# Fitting a minibinder to a helical surface

How do you cover an oily patch when charged residues crowd its edges? That was the problem posed by our target, a nucleic acid-binding protein from Streptomyces. Its helices presented leucine, valine and isoleucine beside lysine, arginine and acidic side chains, so a binder had to shield one kind of chemistry from water without stranding the other.

The target sequence was: MAASYDFPQALIDAQDELAQVRAELQALYQKVPWSAEPLDAWETHENAWRKSSRPASPGWDPEDAAEIARLRARELELAKLIVSHAFWSGLAPADVPAARDALKHHHEQPDS

Our starting minibinder, 63 residues long, was: SERDKRRVEIYELVQELIKMNVEYEKNKGEHAEAKATINKILIMYVTSDDDEHILAIVKKFLD

Computed backbone of the complex, before any changes:
């Protein structure tokens, strides 16, 4: 038995774009400073029992912040499109989890 | 199997979250924090294989 579903192309495309959007977000999160807000560094004085410290953060470059916001909005849009797609309503509820797993891993199949 | 049972449980809970999200949209966003949490869960549901993490977050939200 072929272990694949006949997914609408729009659903496949949405899942693929979502994966790409998330990869782009991951790369941006690795690039930007730890805090999106500009924050000064601080640390306690020499008394060691209050050794709290925090490095400075220059905040995010406005262009990076705007791109992250755009990608996060697209990410949500794609997730809603996928979860609300009519394809799922044509399956018995017990079959939906397997179908969703197949969609998530669609690219793991050999050429078809 | 236990994996299949957990995945069906997650699916059923996600269907409830979708219904809640639709209801919140009718109420003009009075539930902005809840909508944000549901949106996060939906993204995790369609992208992650970590069923235990998804289930934990959904159950915490419904607490």
């Amino acid at each position: 038995m072929a272990a694949s579903y006949d997914f609408p192309q729009a659903l496949i495309d949405a899942q693929d774009e979502l994966a790409q959007v998330r990869a782009e977000l991951q790369a941006l999160y690795q690039k930007v400073p730890w805090s999106a807000e500009p924050l000064d560094a601080w640390e306690t004085h020499e008394n060691a029992w209050r050794k709290s410290s925090r490095p400075a953060s220059p905040g995010w470059d406005p262009e990076d912040a705007a791109e992250i916001a755009r990608l996060r909005a697209r990410e949500l849009e794609l997730a809603k499109l996928i979860v609300s797609h009519a394809f799922w309503s044509g399956l018995a509820p017990a079959d939906v989890p397997a179908a969703r797993d197949a969609l998530k891993h669609h690219h793991e199949q050999p050429d078809s | 199997s236990e994996r299949d049972k957990r995945r069906v449980e997650i699916y059923e809970l996600v269907q409830e979250l979708i219904k809640m999200n639709v209801e919140y949209e009718k109420n003009k966003g009075e539930h902005a924090e809840a909508k944000a949490t549901i949106n996060k869960i939906l993204i995790m549901y369609v992208t992650s294989d970590d069923d235990e993490h998804i289930l934990a977050i959904v159950k915490k939200f419904l607490d």

Every structure here was computed rather than measured, and every effect on binding was a call based on how a prediction model judged the interface. At each step, a script made substitutions in the best design so far, which I'll call the template.

## Where the two binder helices met the target

We began with I to A at position 43. Our model estimated that this greatly diminished binding. The isoleucine, on binder helix 2, had rested against target E75, L76 and A79, and with alanine the binder could not be placed reliably. A lone methyl group was probably too small to cover that surface. The template kept its isoleucine.

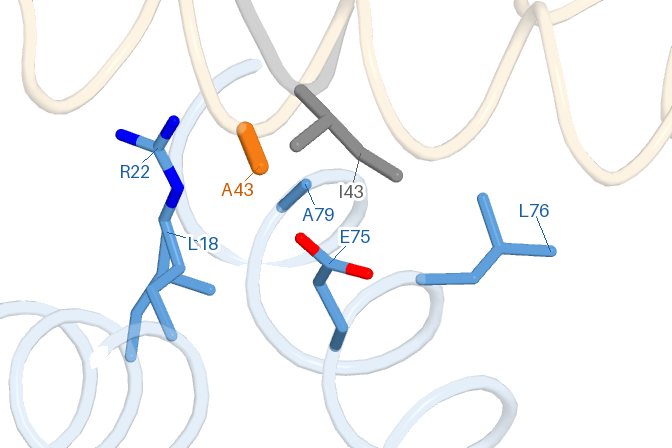
I to A at position 43, with the old side chain gray, the new one orange, and target L18, R22, E75, L76 and A79 blue. Only one of the repeated predictions is pictured each time, with dashes for its possible hydrogen bonds; the text follows the consensus of the predictions, so the two can differ.

Next came I to Y at position 18, with N to Q at position 21. The verdict was much improved predicted binding. On helix 1, isoleucine had reached only target V83, whereas tyrosine spread across K80, V83 and S84, as a broad ring can. Position 21 just grazed K80 either way. Elsewhere, binder V8 picked up target P93 and P97, and binder V14 met V83, although binder I43 left A79. This became the template.

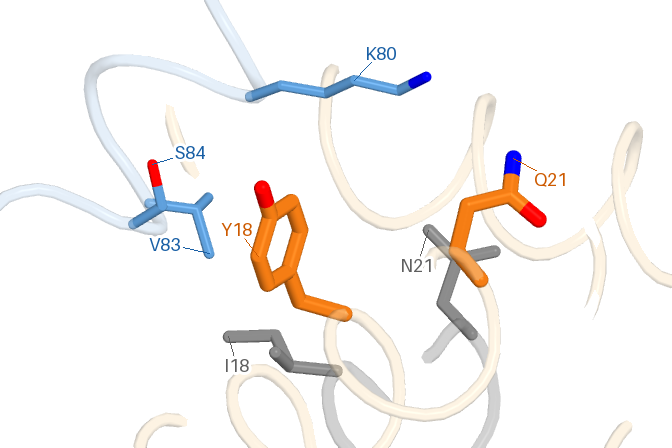
I to Y at position 18 and N to Q at position 21, beside target K80, V83 and S84.

Here was the takeaway for H to N at position 31, with N to Q at position 39: predicted binding held steady. Position 31, in a loop, had no lasting contact in either form. On helix 2, glutamine leaned on target L76 just as the shorter asparagine had. Neither substitution was kept.

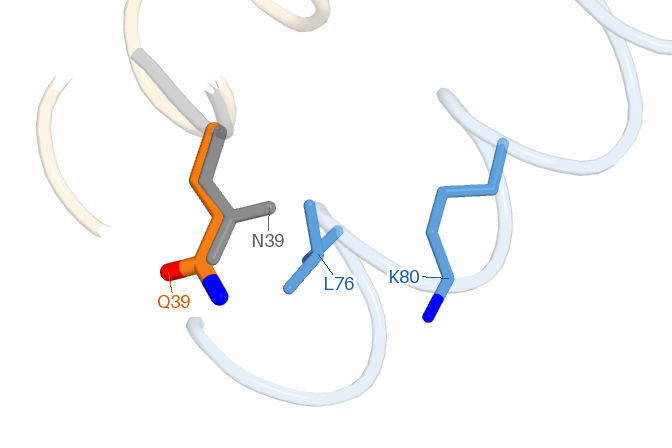
N to Q at position 39, near target L76 and K80.

Then came Q to N at position 21, which our model estimated did not change binding. Both amides only brushed target K80. Because this undid half of the earlier pair at no apparent cost, it pointed to binder Y18 as the source of that gain. The template retained Q21.

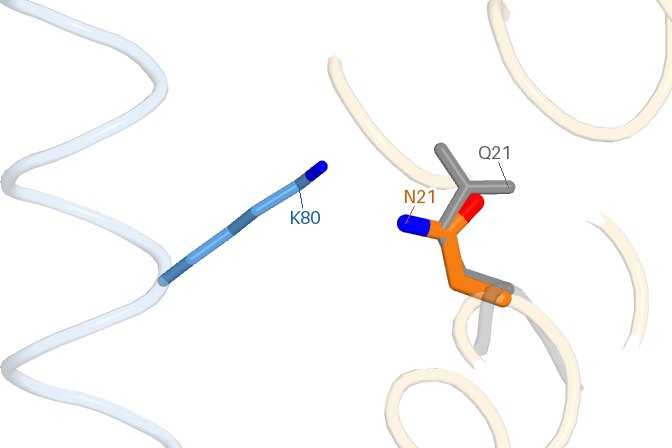
Q to N at position 21, beside target K80.

## The end of helix 2

The verdict on V to K at position 46 was sharply reduced predicted binding. Valine had nestled against target L18, A79 and I82, with a backbone hydrogen bond to target Q15. With lysine, the model found no trustworthy arrangement, plausibly because burying a charge among apolar side chains is costly. Valine stayed.

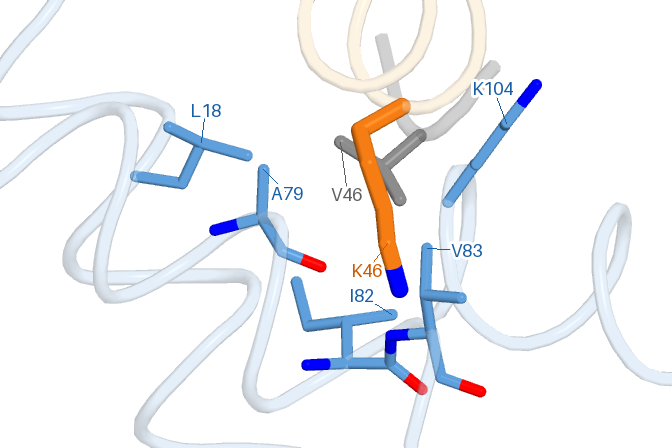
V to K at position 46, laid onto the earlier design's pose, with target L18, A79, I82, V83 and K104.

And V to Y at position 46? The takeaway was that modelled binding deteriorated. Tyrosine preserved the backbone bond and the contact with target I82, but traded L18 and A79 for V83 and R100. Meanwhile, binder V14, Q15 and Y45 all lost their contacts with V83, suggesting that the ring crowded the interface. The template was unchanged.

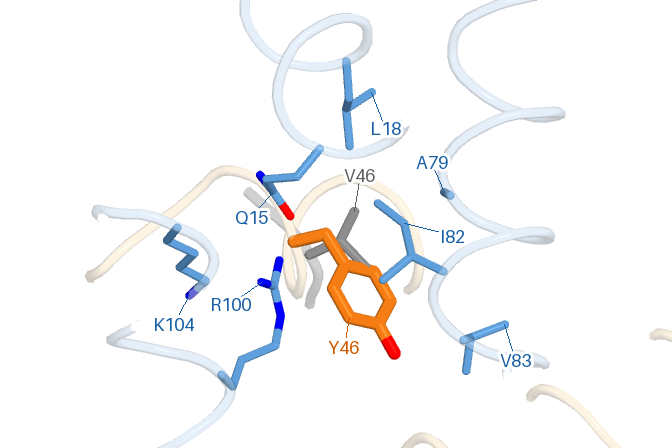
V to Y at position 46, among target Q15, L18, A79, I82, V83, R100 and K104.

## Around target K80 and V83

The next step paired Q to L at position 15 with E to F at position 25. Our model estimated that binding fell steeply. On helix 1, binder Q15 had hydrogen-bonded to the backbone of target V83, and binder E25 had formed a salt bridge with target K80. Neither apolar replacement could make those bonds or found a stable contact, and binder Y11 also left target P93. Either substitution might have dominated, and both were dropped.

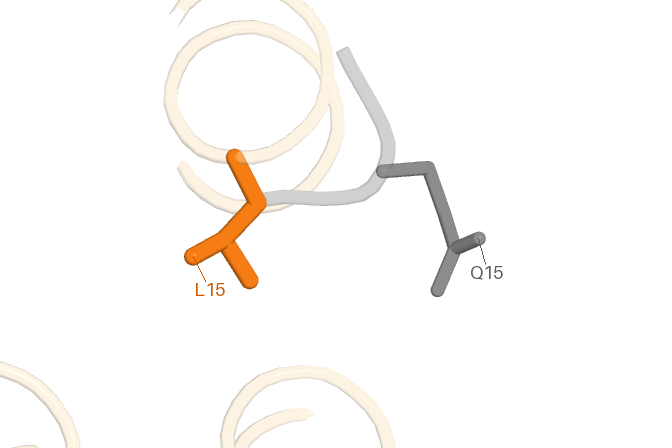
Q to L at position 15, with the old binder laid onto the new pose and no target residue close enough to draw.

For N to W at position 39, with S to E at position 48, the computed verdict was reduced binding. Tryptophan still lay against target L76. Glutamate, in the loop after helix 2, kept serine's backbone bond to target K104 and added a salt bridge with R22. Those contacts did not explain the decline, and the pair was set aside.

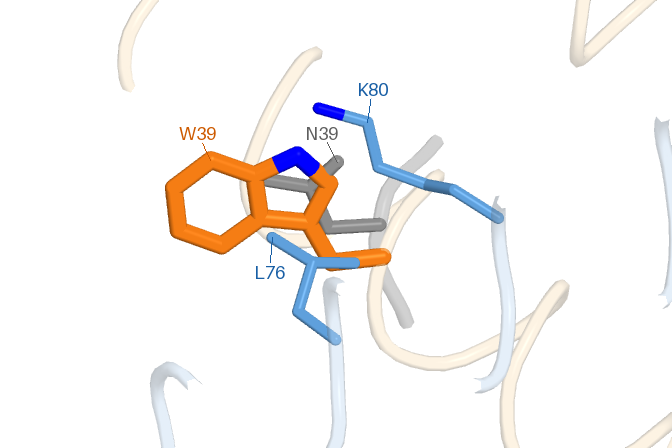
N to W at position 39, near target L76 and K80.

Here was the takeaway for L to Y at position 42, with Y to W at position 45: predicted binding deteriorated badly. Both helix 2 positions still touched target V83. Y42 added target K80, while W45 added W88 but gave up a hydrogen bond to R100 and a backbone bond to K104.

On helix 1, binder Y18 lost V83, E25 lost its salt bridge, and Y11 exchanged target P93 for a bond to the W88 backbone. The larger side chains may have displaced that helix. Neither was carried forward.

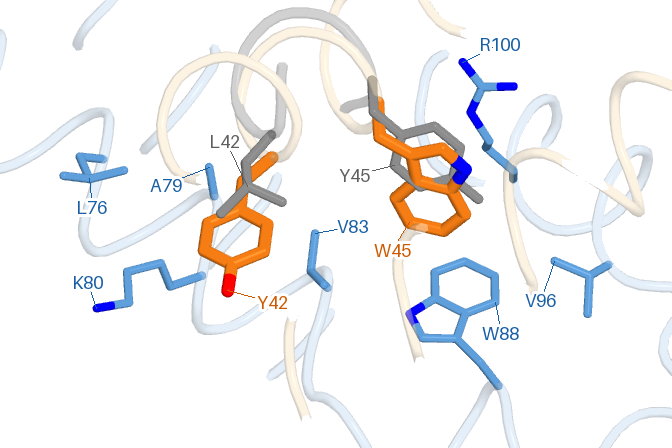
L to Y at position 42 and Y to W at position 45, with target L76, A79, K80, V83, W88, V96 and R100.

Our model estimated that Y to D at position 18 severely diminished binding. Where the ring had covered target K80, V83 and S84, aspartate reached only V83. It made no salt bridge with the lysine, so it likely sacrificed coverage while putting a charge against an apolar residue. Tyrosine remained.

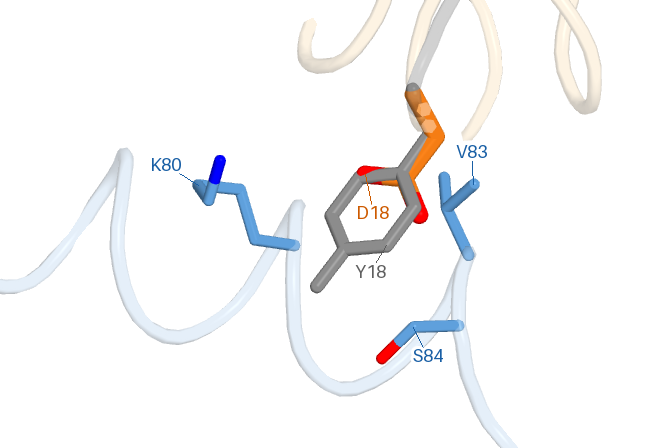
Y to D at position 18, beside target K80, V83 and S84.

## The start of helix 1 and the salt bridges

The verdict on D to L at position 4, with D to Q at position 63, was improved predicted binding. Neither aspartate had engaged the target consistently. Leucine now settled against target P97, whose ring offered an apolar surface, while Q63, at the binder's tail, stayed free. The new contact was a plausible cause, although the pair also removed negative charge. Both entered the template.

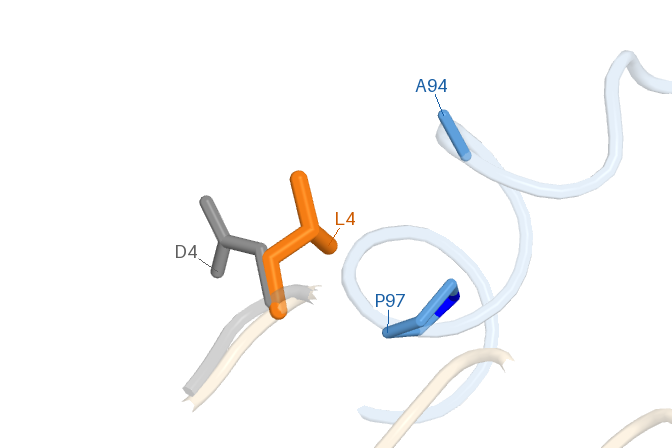
D to L at position 4, near target A94 and P97.

For R to M at position 7, with L to Y at position 42, the takeaway was a large drop in expected binding. Binder R7 had lain against target P97 and paired with D101, while binder L42 had touched V83. The variant could not be positioned with confidence. Methionine cannot form that salt bridge, but Y42 had appeared in an earlier large loss, so the cause stayed open. Both were discarded.

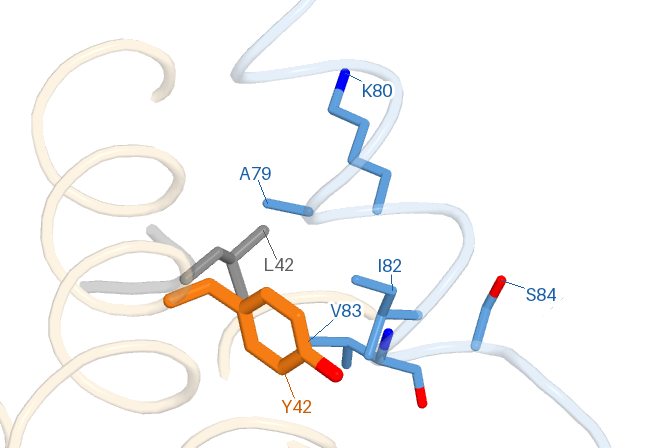
L to Y at position 42, laid onto the earlier design's pose, with target A79, K80, I82, V83 and S84.

Another step combined E to Q at position 25 with V to Y at position 46. Our model estimated far weaker binding, and offered no dependable structure. Binder E25 had paired with target K80, and V46 had fitted against target L18, A79 and I82. Y46 alone had cost less, which hinted that neutralizing E25 added harm, though that comparison involved an earlier template. Neither was kept.

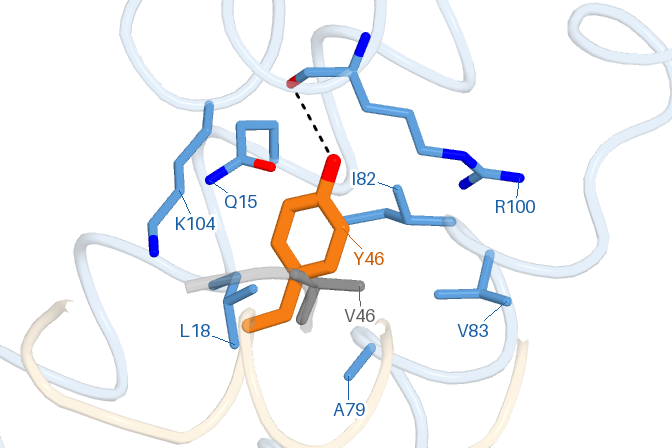
V to Y at position 46, with target Q15, L18, A79, I82, V83, R100 and K104.

The modelled verdict on I to L at position 10 was improved binding. Neither isomer made a persistent target contact, so any effect was presumably indirect, perhaps through the seating of helix 1. Binder Y45 gained a hydrogen bond to target R100, and binder D49 swapped a salt bridge with K104 for a hydrogen bond to H105. However, binder V46 lost a backbone bond to R100, and binder R7 drew near that like charge. These mixed changes gave no clear explanation. L10 joined the template.

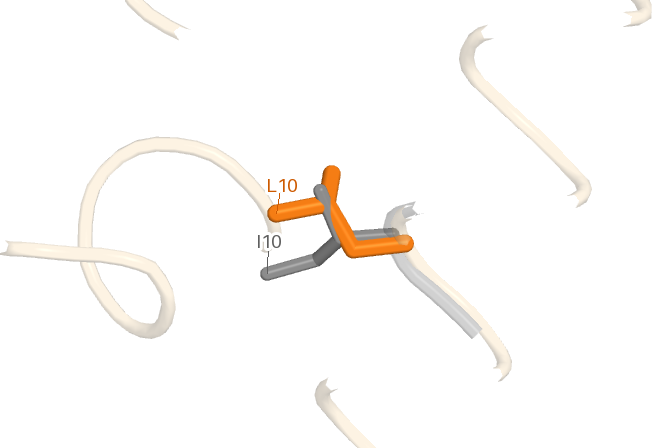
I to L at position 10, with no target residue near enough to draw.

## The apolar patch and its margins

Here was the takeaway for Y to W at position 18, with D to E at position 51: computed binding held steady. Tryptophan covered target K80, V83 and S84 as tyrosine had, suggesting that either ring could serve. On helix 3, the longer acid moved its salt bridge from target R100 to K104. Binder R7 eased away from R100, and binder Y45 lost V83. The template stood.

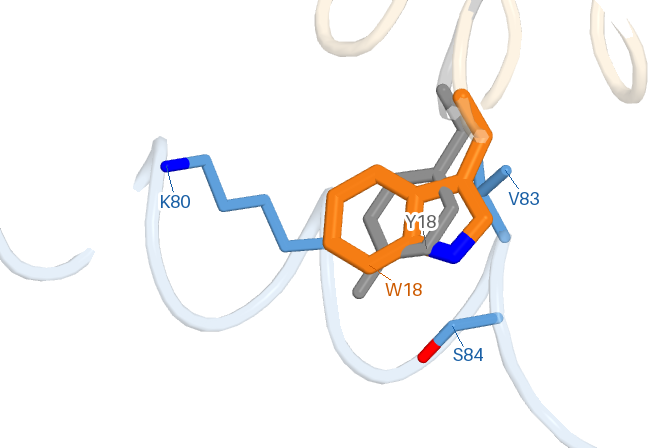
Y to W at position 18, against target K80, V83 and S84.

Our model estimated that L to K at position 4, with I to H at position 43, left binding about the same. Lysine touched target A94 instead of P97. Histidine lost target L76 but stayed against E75 and hydrogen-bonded to it, perhaps compensating in a way alanine could not. Among other shifts, binder D49 regained its bridge to K104, while binder T47 left target L18. Neither substitution was adopted.

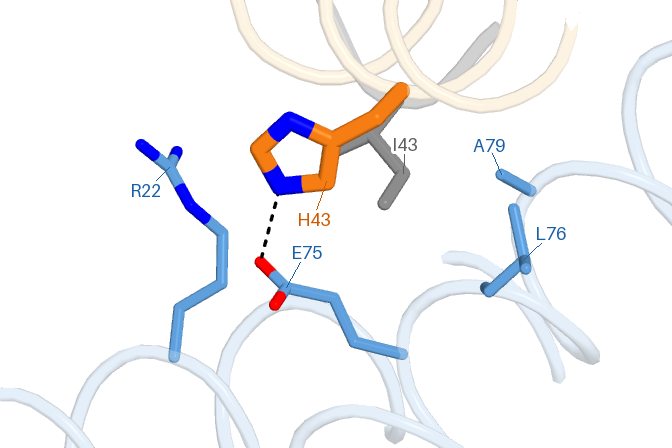
I to H at position 43, near target R22, E75, L76 and A79.

For L to F at position 42, with Y to W at position 45, the verdict was essentially unchanged predicted binding. Both kept target V83. F42 added target K80, which binder Y18 lost, and W45 again reached W88 at the expense of hydrogen bonds. The contrast with the earlier Y42 and W45 pair suggested that the hydroxyl at 42 had been the trouble, although the templates differed. This pair was not retained.

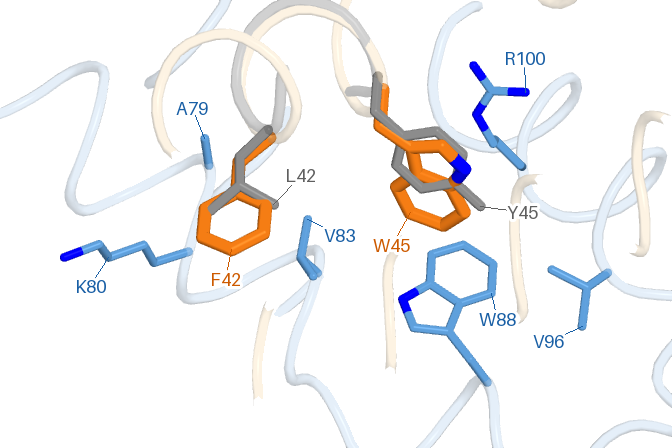
L to F at position 42 and Y to W at position 45, with target A79, K80, V83, W88, V96 and R100.

The takeaway for V to A at position 46 was that predicted binding held level. Alanine kept target A79 and the backbone bond to target Q15, but no longer reached L18 or I82. Binder I43 gained A79, while binder Y18 lost V83. Apparently this spot tolerated a smaller residue more readily than a bulky or charged one. The template kept valine.

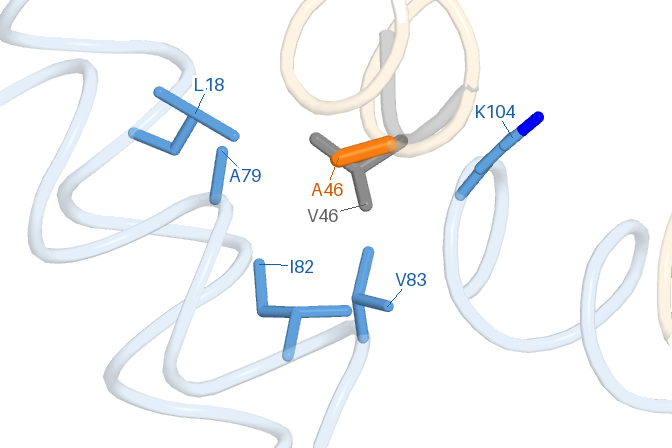
V to A at position 46, among target L18, A79, I82, V83 and K104.

Our model estimated that V to T at position 8, with Y to N at position 11, made little difference to binding. Threonine held target P93 but let go of P97. Asparagine held target V96, lost W88 and hydrogen-bonded to R100, which may have offset the reduced packing. The template stayed as it was.

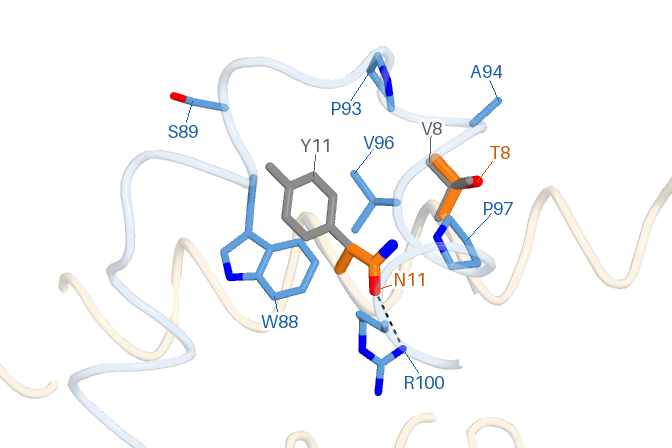
V to T at position 8 and Y to N at position 11, with target W88, S89, P93, A94, V96, P97 and R100.

## What this surface asked of a binder

The best design overall carried L4, L10, Y18, Q21 and Q63, and was predicted to bind far better than the start, with a confidently modelled interface.

Its sequence was: SERLKRRVELYELVQELYKMQVEYEKNKGEHAEAKATINKILIMYVTSDDDEHILAIVKKFLQ

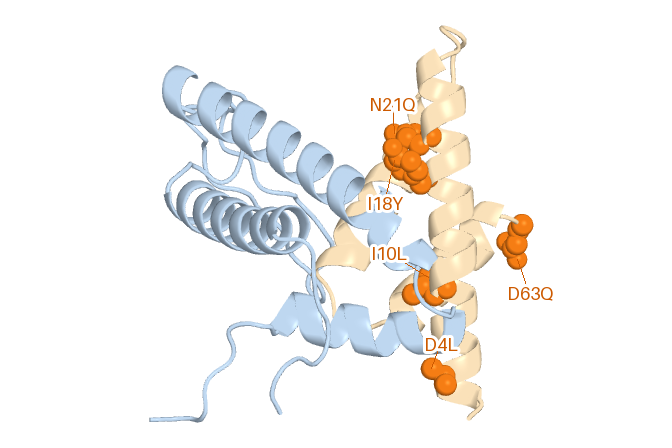
The whole final complex, with the target pale blue, the binder pale orange, and side chains that differ from the start as orange spheres.

So what did the predictions favor? At the center, they favored surrounding target V83 with binder V14, Y18, L42 and Y45. The clearest preference was an aromatic ring at binder position 18, spanning target K80, V83 and S84. Position 46 suited a small apolar residue, valine or alanine, and position 43 seemed to need enough bulk to reach target E75. Leucine was favored at position 10, away from the target, and possibly at position 4, against target P97.

Around that center, the favored designs kept binder R7 paired with target D101, binder E25 paired with target K80, and binder Q15 bonded to the V83 backbone, although none was tested alone. Binder positions 8, 11 and 21 appeared more forgiving.

The predictions argued against aspartate at binder position 18, alanine at 43, lysine or tyrosine at 46 and, less certainly, tyrosine at 42. Overall, they favored apolar side chains sized to their places, with the neighboring polar partnerships left intact.